# Designing a minibinder for a MarR-family regulator

An arginine in a loop of the target offers a binder two things: a positive tip for acidic side chains and a long stem for nonpolar ones. The target is a MarR-family DNA-binding transcriptional regulator from Actinomycetes, and the binder is a 92-residue helical protein.

Target sequence: MSKPTTDTARRNVAPTELVGEWRELLDRHAAVSCALEKALQGKHKMGLSEFETLDRLVDAACGKYRMSDLANDIYLSQSALSRAVARLERDGLVERSMCSDDRRAIFVCMTEKGKRAYDEALPTHRDVLGRTWR

Starting binder: GPPPLPSAPLAERIDAGMDAFFDRGYEALQRLKADYERNGAGSEEGERRYREERAELFDLLTDAKQVFERALRDAELAERLAVVIDADERAQ

The complexes are computer models, so both structures and binding outcomes are predicted rather than measured.

The arginine is the target's Arg104, faced by binder helix 1, while helix 2 crosses the target's strand at Arg96. Each mutant carries several binder replacements and is compared with the parent, the best design so far.

## Mutant 1

Problem: How does the starting binder respond to M18W, G25Y, A55D and T62Y?

Solution: It is predicted to bind far more weakly, with no reliable placement. In the parent, Met18 rests against target Arg104, Gly25 grazes target Met98, Ala55 lies near target Glu89, and Thr62 brushes target Met67 and Ile106. Three bulky rings may crowd the interface, and Asp55 may repel Glu89.

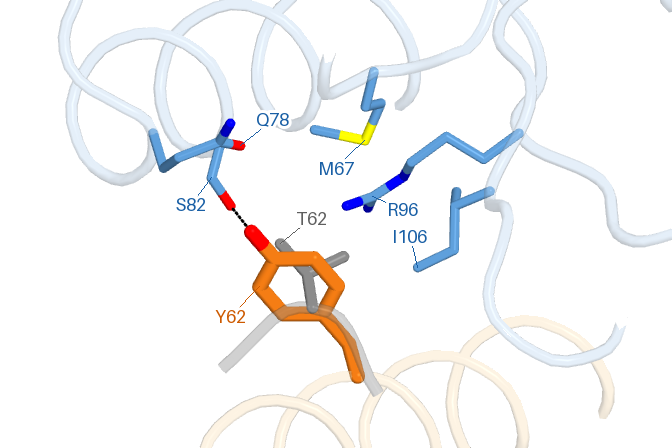
T62Y near Met67, Arg96 and Ile106, with the old side chain gray, the new one orange and target residues blue. These views use one predicted model apiece and draw its polar contacts as dashes; the description keeps to bonds found in a majority of the models.

## Mutant 2

Problem: What do D59E, L61F and E69K do?

Solution: They are predicted to weaken binding. On helix 2, Glu59 keeps the salt bridge to target Arg96 and adds a hydrogen bond to target Ser82. Phe61 still meets target Met98, while Lys69 gives up a faint contact with target Gln78. Binder Phe58 loses Met98, which may outweigh the gains.

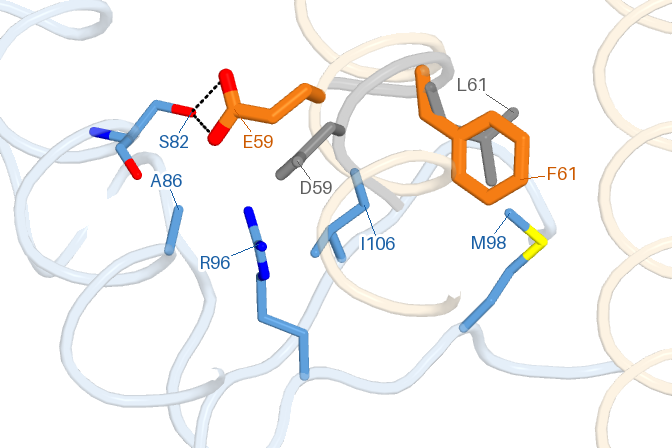
D59E and L61F with target Ser82, Arg96 and Met98.

## Mutant 3

Problem: What follows from F22H, F58H, L61K and K65M?

Solution: The mutant scores far below the parent, and its position is uncertain. Phe22 had covered target Arg103 and Arg104, while Phe58 and Leu61 shared target Met98. Polar replacements probably suit these greasy contacts poorly, and methionine cannot reproduce Lys65's hydrogen bond to the target's Arg104 backbone.

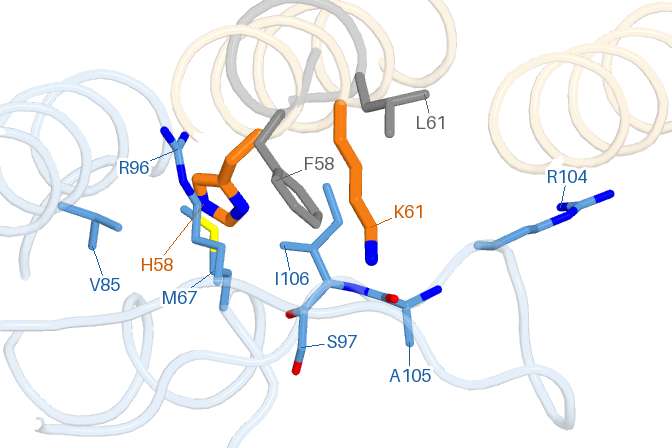
F58H and L61K, overlaid on the parent's pose, near target Arg96, Ser97 and Ile106.

## Mutant 4

Problem: How do Y26N, D59E and L61N affect binding?

Solution: They are predicted to weaken it greatly, leaving no dependable model. The parent's Tyr26 spans target Met98, Cys99, Ser100 and Arg103, and its Leu61 also touches Met98. Two small, polar asparagines likely leave that methionine poorly covered, even though Glu59 preserves the charge facing target Arg96.

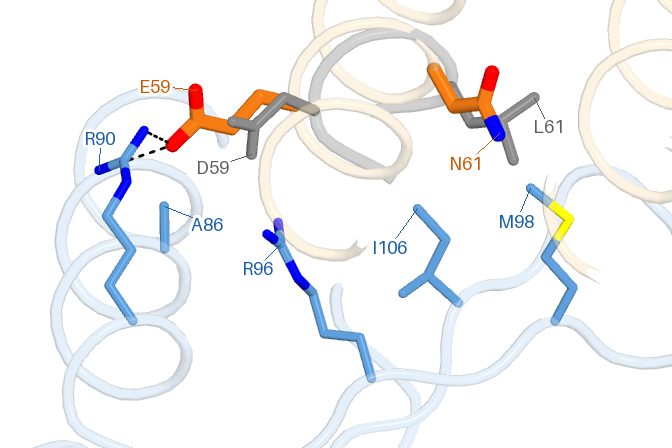
D59E and L61N with target Arg96, Met98 and Ile106.

## Mutant 5

Problem: Where do D15Q, Y26N and L29F, all on helix 1, leave the design?

Solution: It scores below the parent. Neutral Gln15 touches target Arg104 but loses Asp15's salt bridge and backbone hydrogen bond. Asn26 retains only target Met98 of the tyrosine's partners. Phe29 keeps Met98 and adds target Ser97, apparently too little to compensate.

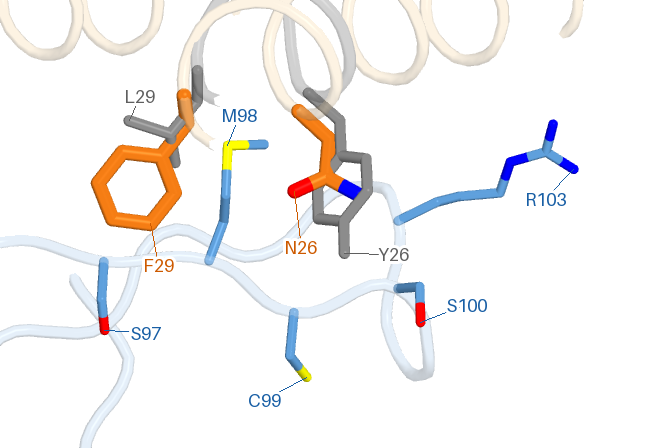
Y26N and L29F beside target Ser97 through Ser100 and Arg103.

## Mutant 6

Problem: What is the effect of M18E, F58L and D59T?

Solution: The binder is predicted to bind more weakly. Glu18 adds a salt bridge to target Arg104, but Leu58 reaches only target Arg96, where phenylalanine also met Ser97, Met98 and Ile106. Thr59 reduces the Arg96 salt bridge to a hydrogen bond. The losses along the strand seem to dominate.

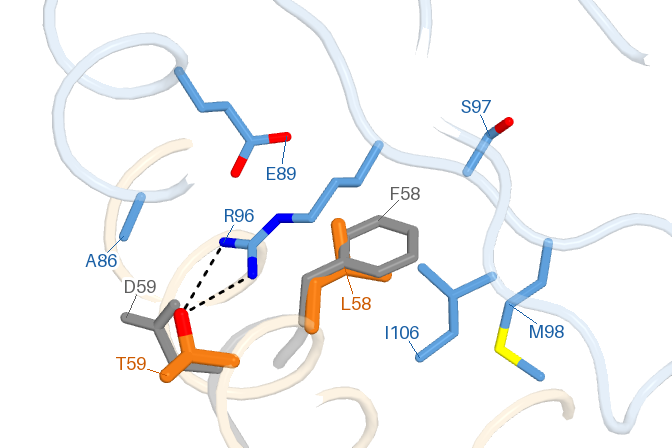
F58L and D59T with target Arg96, Ser97, Met98 and Ile106.

## Mutant 7

Problem: How does a mutant with D15E, Y26L, F58A and L61I fare?

Solution: It scores far below the parent and cannot be placed with confidence. Glu15 remains acidic and Ile61 nonpolar, but the binder gives up both aromatic rings that lay against target Met98. Leucine and especially alanine probably cannot fill that space.

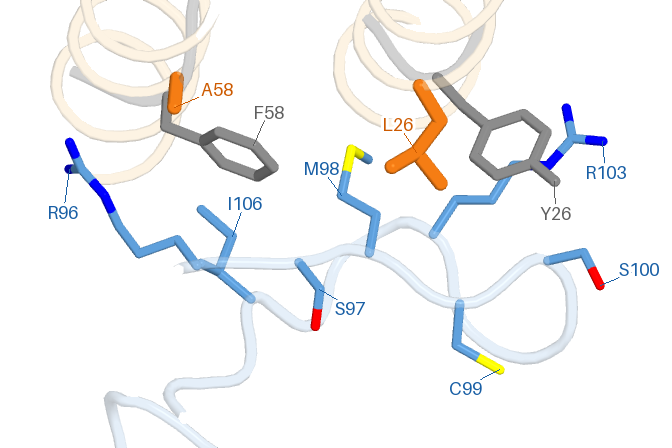
F58A and Y26L, overlaid on the parent's pose, around target Met98, Arg103 and Ile106.

## Mutant 8

Problem: What happens with M18F, A55R and E56R?

Solution: The mutant is predicted to bind more tightly and becomes the parent. Phe18 takes over methionine's contact with target Arg104. Arg55 extends to target Arg90, beyond alanine's reach, while position 56 has no lasting contact before or after. Binder Thr62 gains a hydrogen bond to target Arg96, although binder Arg54 loses its salt bridge to target Glu89. Broader contact may explain the gain, but no replacement is tested alone.

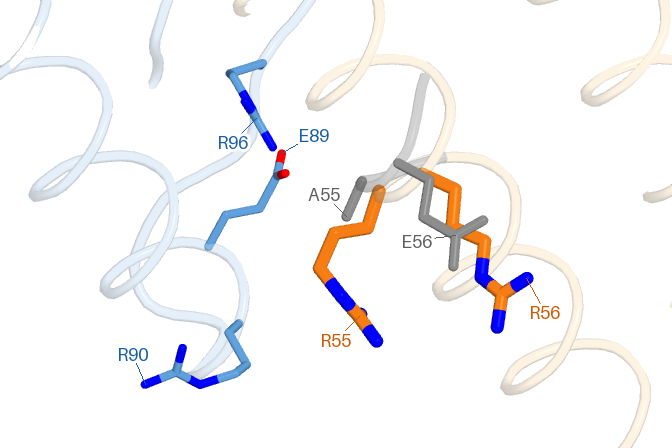
A55R and E56R near target Glu89, Arg90 and Arg96.

## Mutant 9

Problem: What do A16E, E47R, R51Q and T62V do to this parent?

Solution: They are predicted to strengthen binding, and all four are carried forward. Only position 62 touches the target consistently. Valine, shaped like threonine but lacking its hydroxyl, trades the hydrogen bond with target Arg96 for contact with target Met67 and Ile106. That nonpolar match is a plausible cause, though binder Arg55 also gains target Glu89.

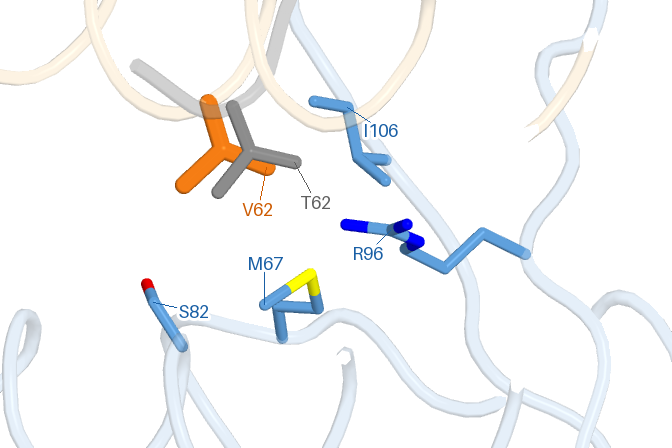
T62V among target Met67, Ser82, Arg96 and Ile106.

## Mutant 10

Problem: How do D59Y, L61W and V62T change the prediction?

Solution: The mutant is predicted to bind far more weakly. Tyr59 offers target Arg96 only a hydrogen bond, and Thr62 loses valine's nonpolar partners. Trp61 reaches past target Met98 to Ala105 and Ile106, while binder Phe22 leaves Arg104 and Ile106 for Met98 and Ser100. The large indole may be displacing its neighbor.

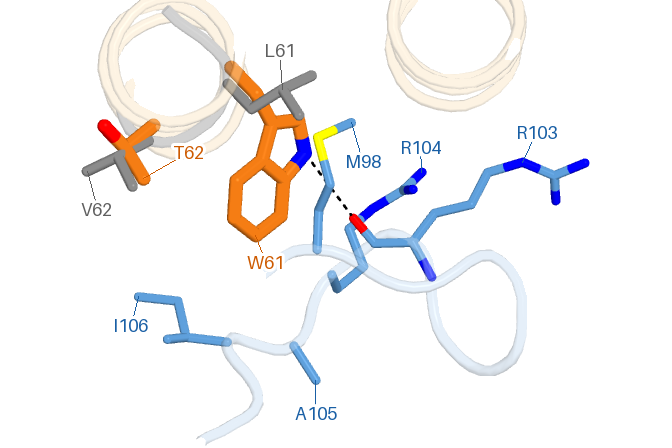
L61W and V62T, with the parent overlaid on the new pose, near target Met98, Arg104 and Ile106.

## Mutant 11

Problem: What comes of D23P, Y26E and R54Y?

Solution: The mutant scores far below the parent, with no trustworthy arrangement. In this parent, Arg54 pairs with target Glu89 and Glu95 and bonds to the Arg96 backbone, and tyrosine cannot supply its charge. Pro23 removes the acid facing target Arg103 and may bend helix 1, while Glu26 puts a charge beside target Met98.

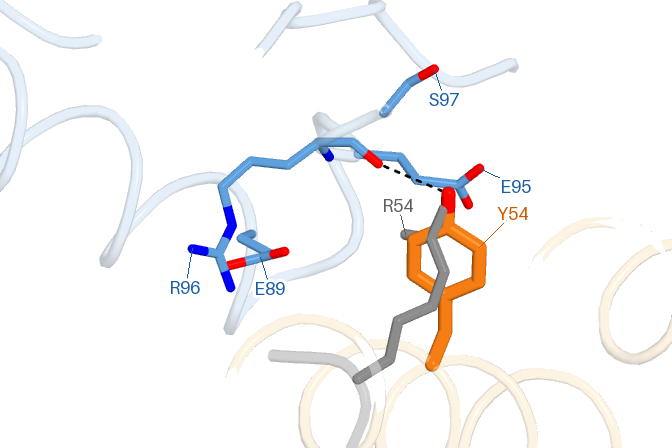
R54Y with target Glu89, Glu95, Arg96 and Ser97.

## Mutant 12

Problem: How does the binder respond to F22Y, D23E, R55Y and Q66T?

Solution: It is predicted to bind much more weakly. Tyr22 and Tyr55 keep their predecessors' partners, and Tyr22 adds target Met98. However, Glu23 loses the salt bridge to target Arg103, and Thr66 the hydrogen bond to target Ser82. These polar contacts seem to depend on side-chain length as well as chemistry.

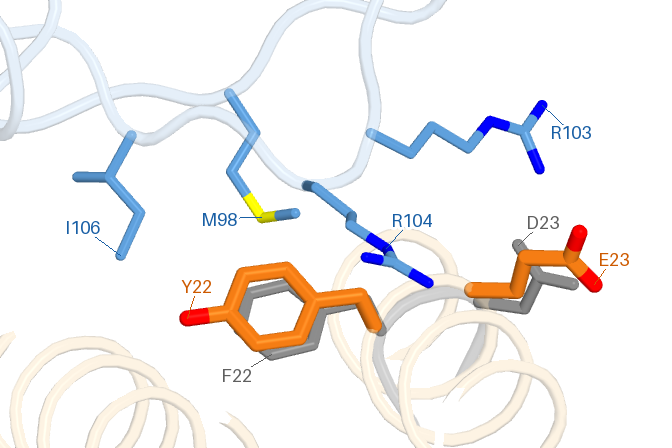
F22Y and D23E beside target Met98, Arg103, Arg104 and Ile106.

## Mutant 13

Problem: What do L61D, K65R and Q66L do on helix 2?

Solution: They are predicted to weaken binding sharply. Arg65 preserves the bond to the target's Arg104 backbone, but Asp61 sets a charge against nonpolar target Met98, probably at a cost. Leu66 touches target Gln78 and Ser79 yet cannot hydrogen-bond to Ser82. Binder Phe22 also loses target Arg103 and Ile106.

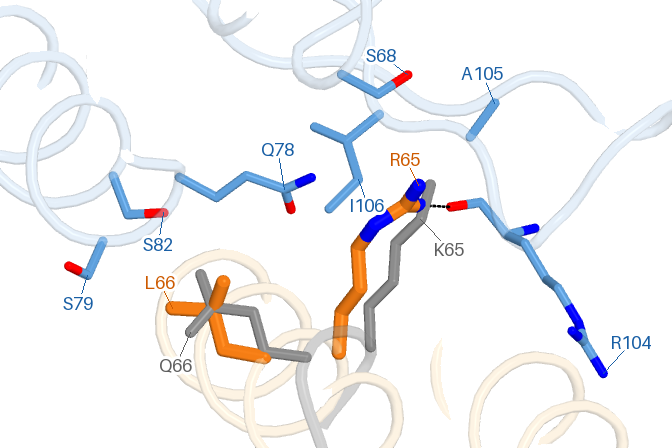
Q66L and K65R with target Gln78, Ser79, Ser82 and Arg104.

## Mutant 14

Problem: Where do R55K, F58Y, D59K and K65V lead?

Solution: The mutant scores far below the parent, and its pose is unresolved. Lys55 stays positive, but Lys59 likely repels target Arg96, which aspartate attracted. Tyr58 brings a hydroxyl toward target Met98 and Ile106, and Val65 has no side-chain donor for the target's Arg104 backbone.

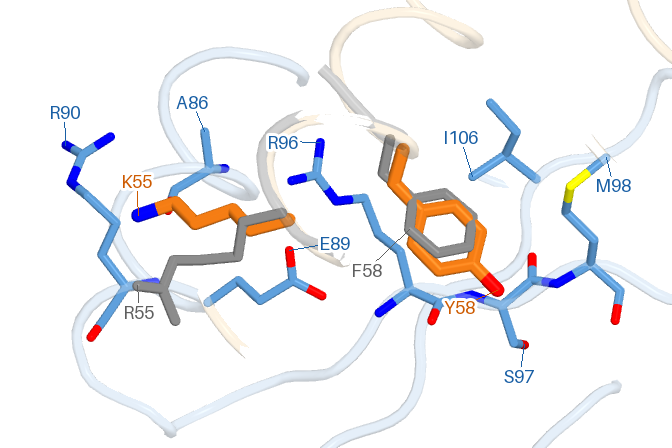
F58Y and R55K, overlaid on the parent's pose, near target Arg90, Arg96 and Met98.

## Mutant 15

Problem: What is the outcome of F22K, R54V, D59Q and Q66N?

Solution: These replacements are predicted to weaken binding severely, and no convincing complex emerges. Lys22 puts a positive charge where a ring met target Arg103 and Arg104. Val54 and Gln59 remove charges that paired with the target's strand, and Asn66 may fall short of target Ser82.

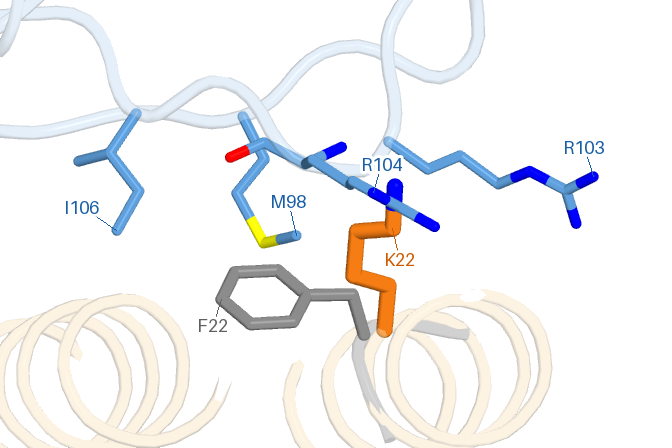
F22K, overlaid on the parent's pose, with target Arg103, Arg104 and Ile106.

## Mutant 16

Problem: How do D15E, F18R and F22M fare around target Arg104?

Solution: The mutant scores far below the parent and finds no well-defined position. Glu15 keeps its charge, but both rings that lay against Arg104 are gone. Arg18 may repel it, and flexible Met22 may cover it less well than a flat ring.

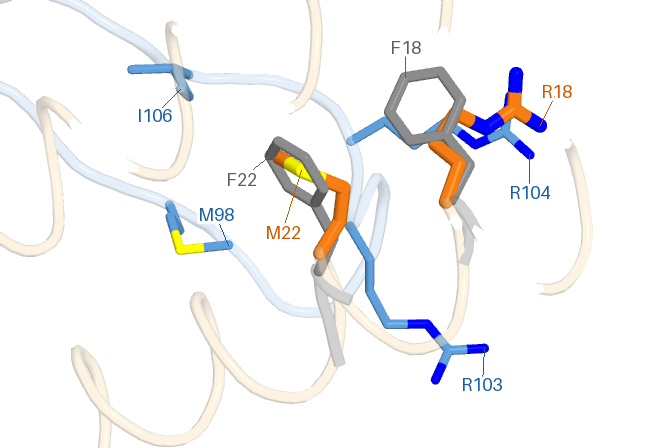
F22M and F18R, overlaid on the parent's pose, near target Arg103 and Arg104.

## Mutant 17

Problem: What results from D15E, E53L and D88Y?

Solution: The mutant is predicted to bind more tightly, and all three replacements are kept. Glu15 makes the same salt bridge and backbone hydrogen bond with target Arg104 as aspartate. Positions 53 (helix 2) and 88 (helix 3) have no persistent target contact before or after, so the contacts do not explain the gain.

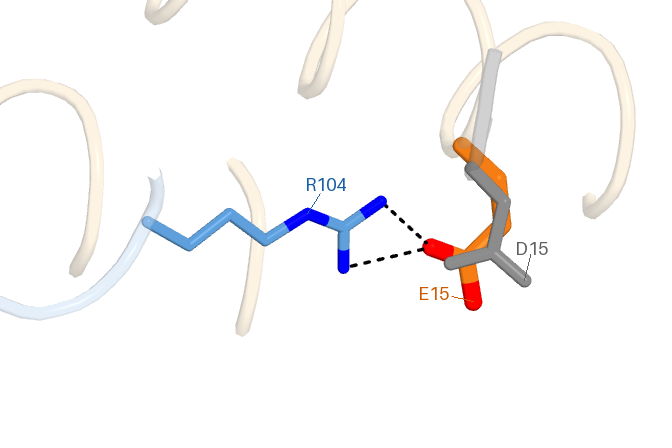
D15E beside target Arg104.

## What this target wants

Mutant 17 is the best design overall and is predicted to bind far more tightly than the start, with a confidently modeled interface. It carries D15E, A16E, M18F, E47R, R51Q, E53L, A55R, E56R, T62V and D88Y.

Final binder: GPPPLPSAPLAERIEEGFDAFFDRGYEALQRLKADYERNGAGSEEGRRRYQELRRRLFDLLVDAKQVFERALRDAELAERLAVVIDAYERAQ

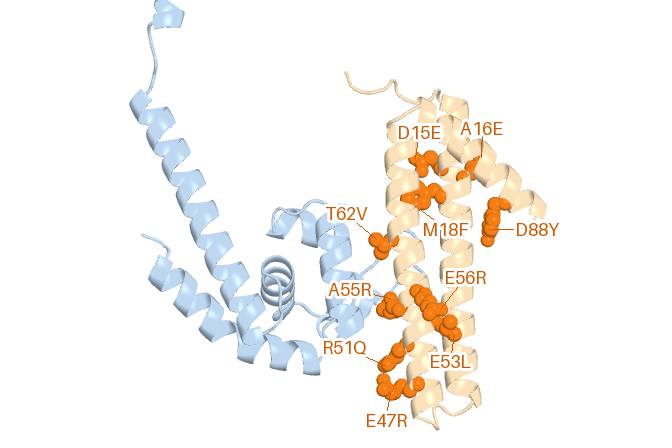
The final complex, with the target pale blue, the binder pale orange and side chains that differ from the start as orange spheres.

The predictions favor a nonpolar center. Binder Tyr26, Phe58, Leu29 and Leu61 surround target Met98, Phe18 and Phe22 lie against target Arg104, and Val62 meets target Met67.

Around that center, they favor matched polar groups: binder acids at 15 and 19 for target Arg104, Asp23 for Arg103, Asp59 for Arg96, and Arg54 for Glu89 and Glu95. Binder Arg55 reaches target Arg90, Lys65 bonds to the Arg104 backbone, and Gln66 bonds to Ser79 and Ser82.

The predictions disfavor mutants that shrink the rings at 22, 26 or 58, put polar or bulky residues at 61, or remove the charge at 54 or 59. Because replacements always come in groups, these preferences for individual positions remain inferences.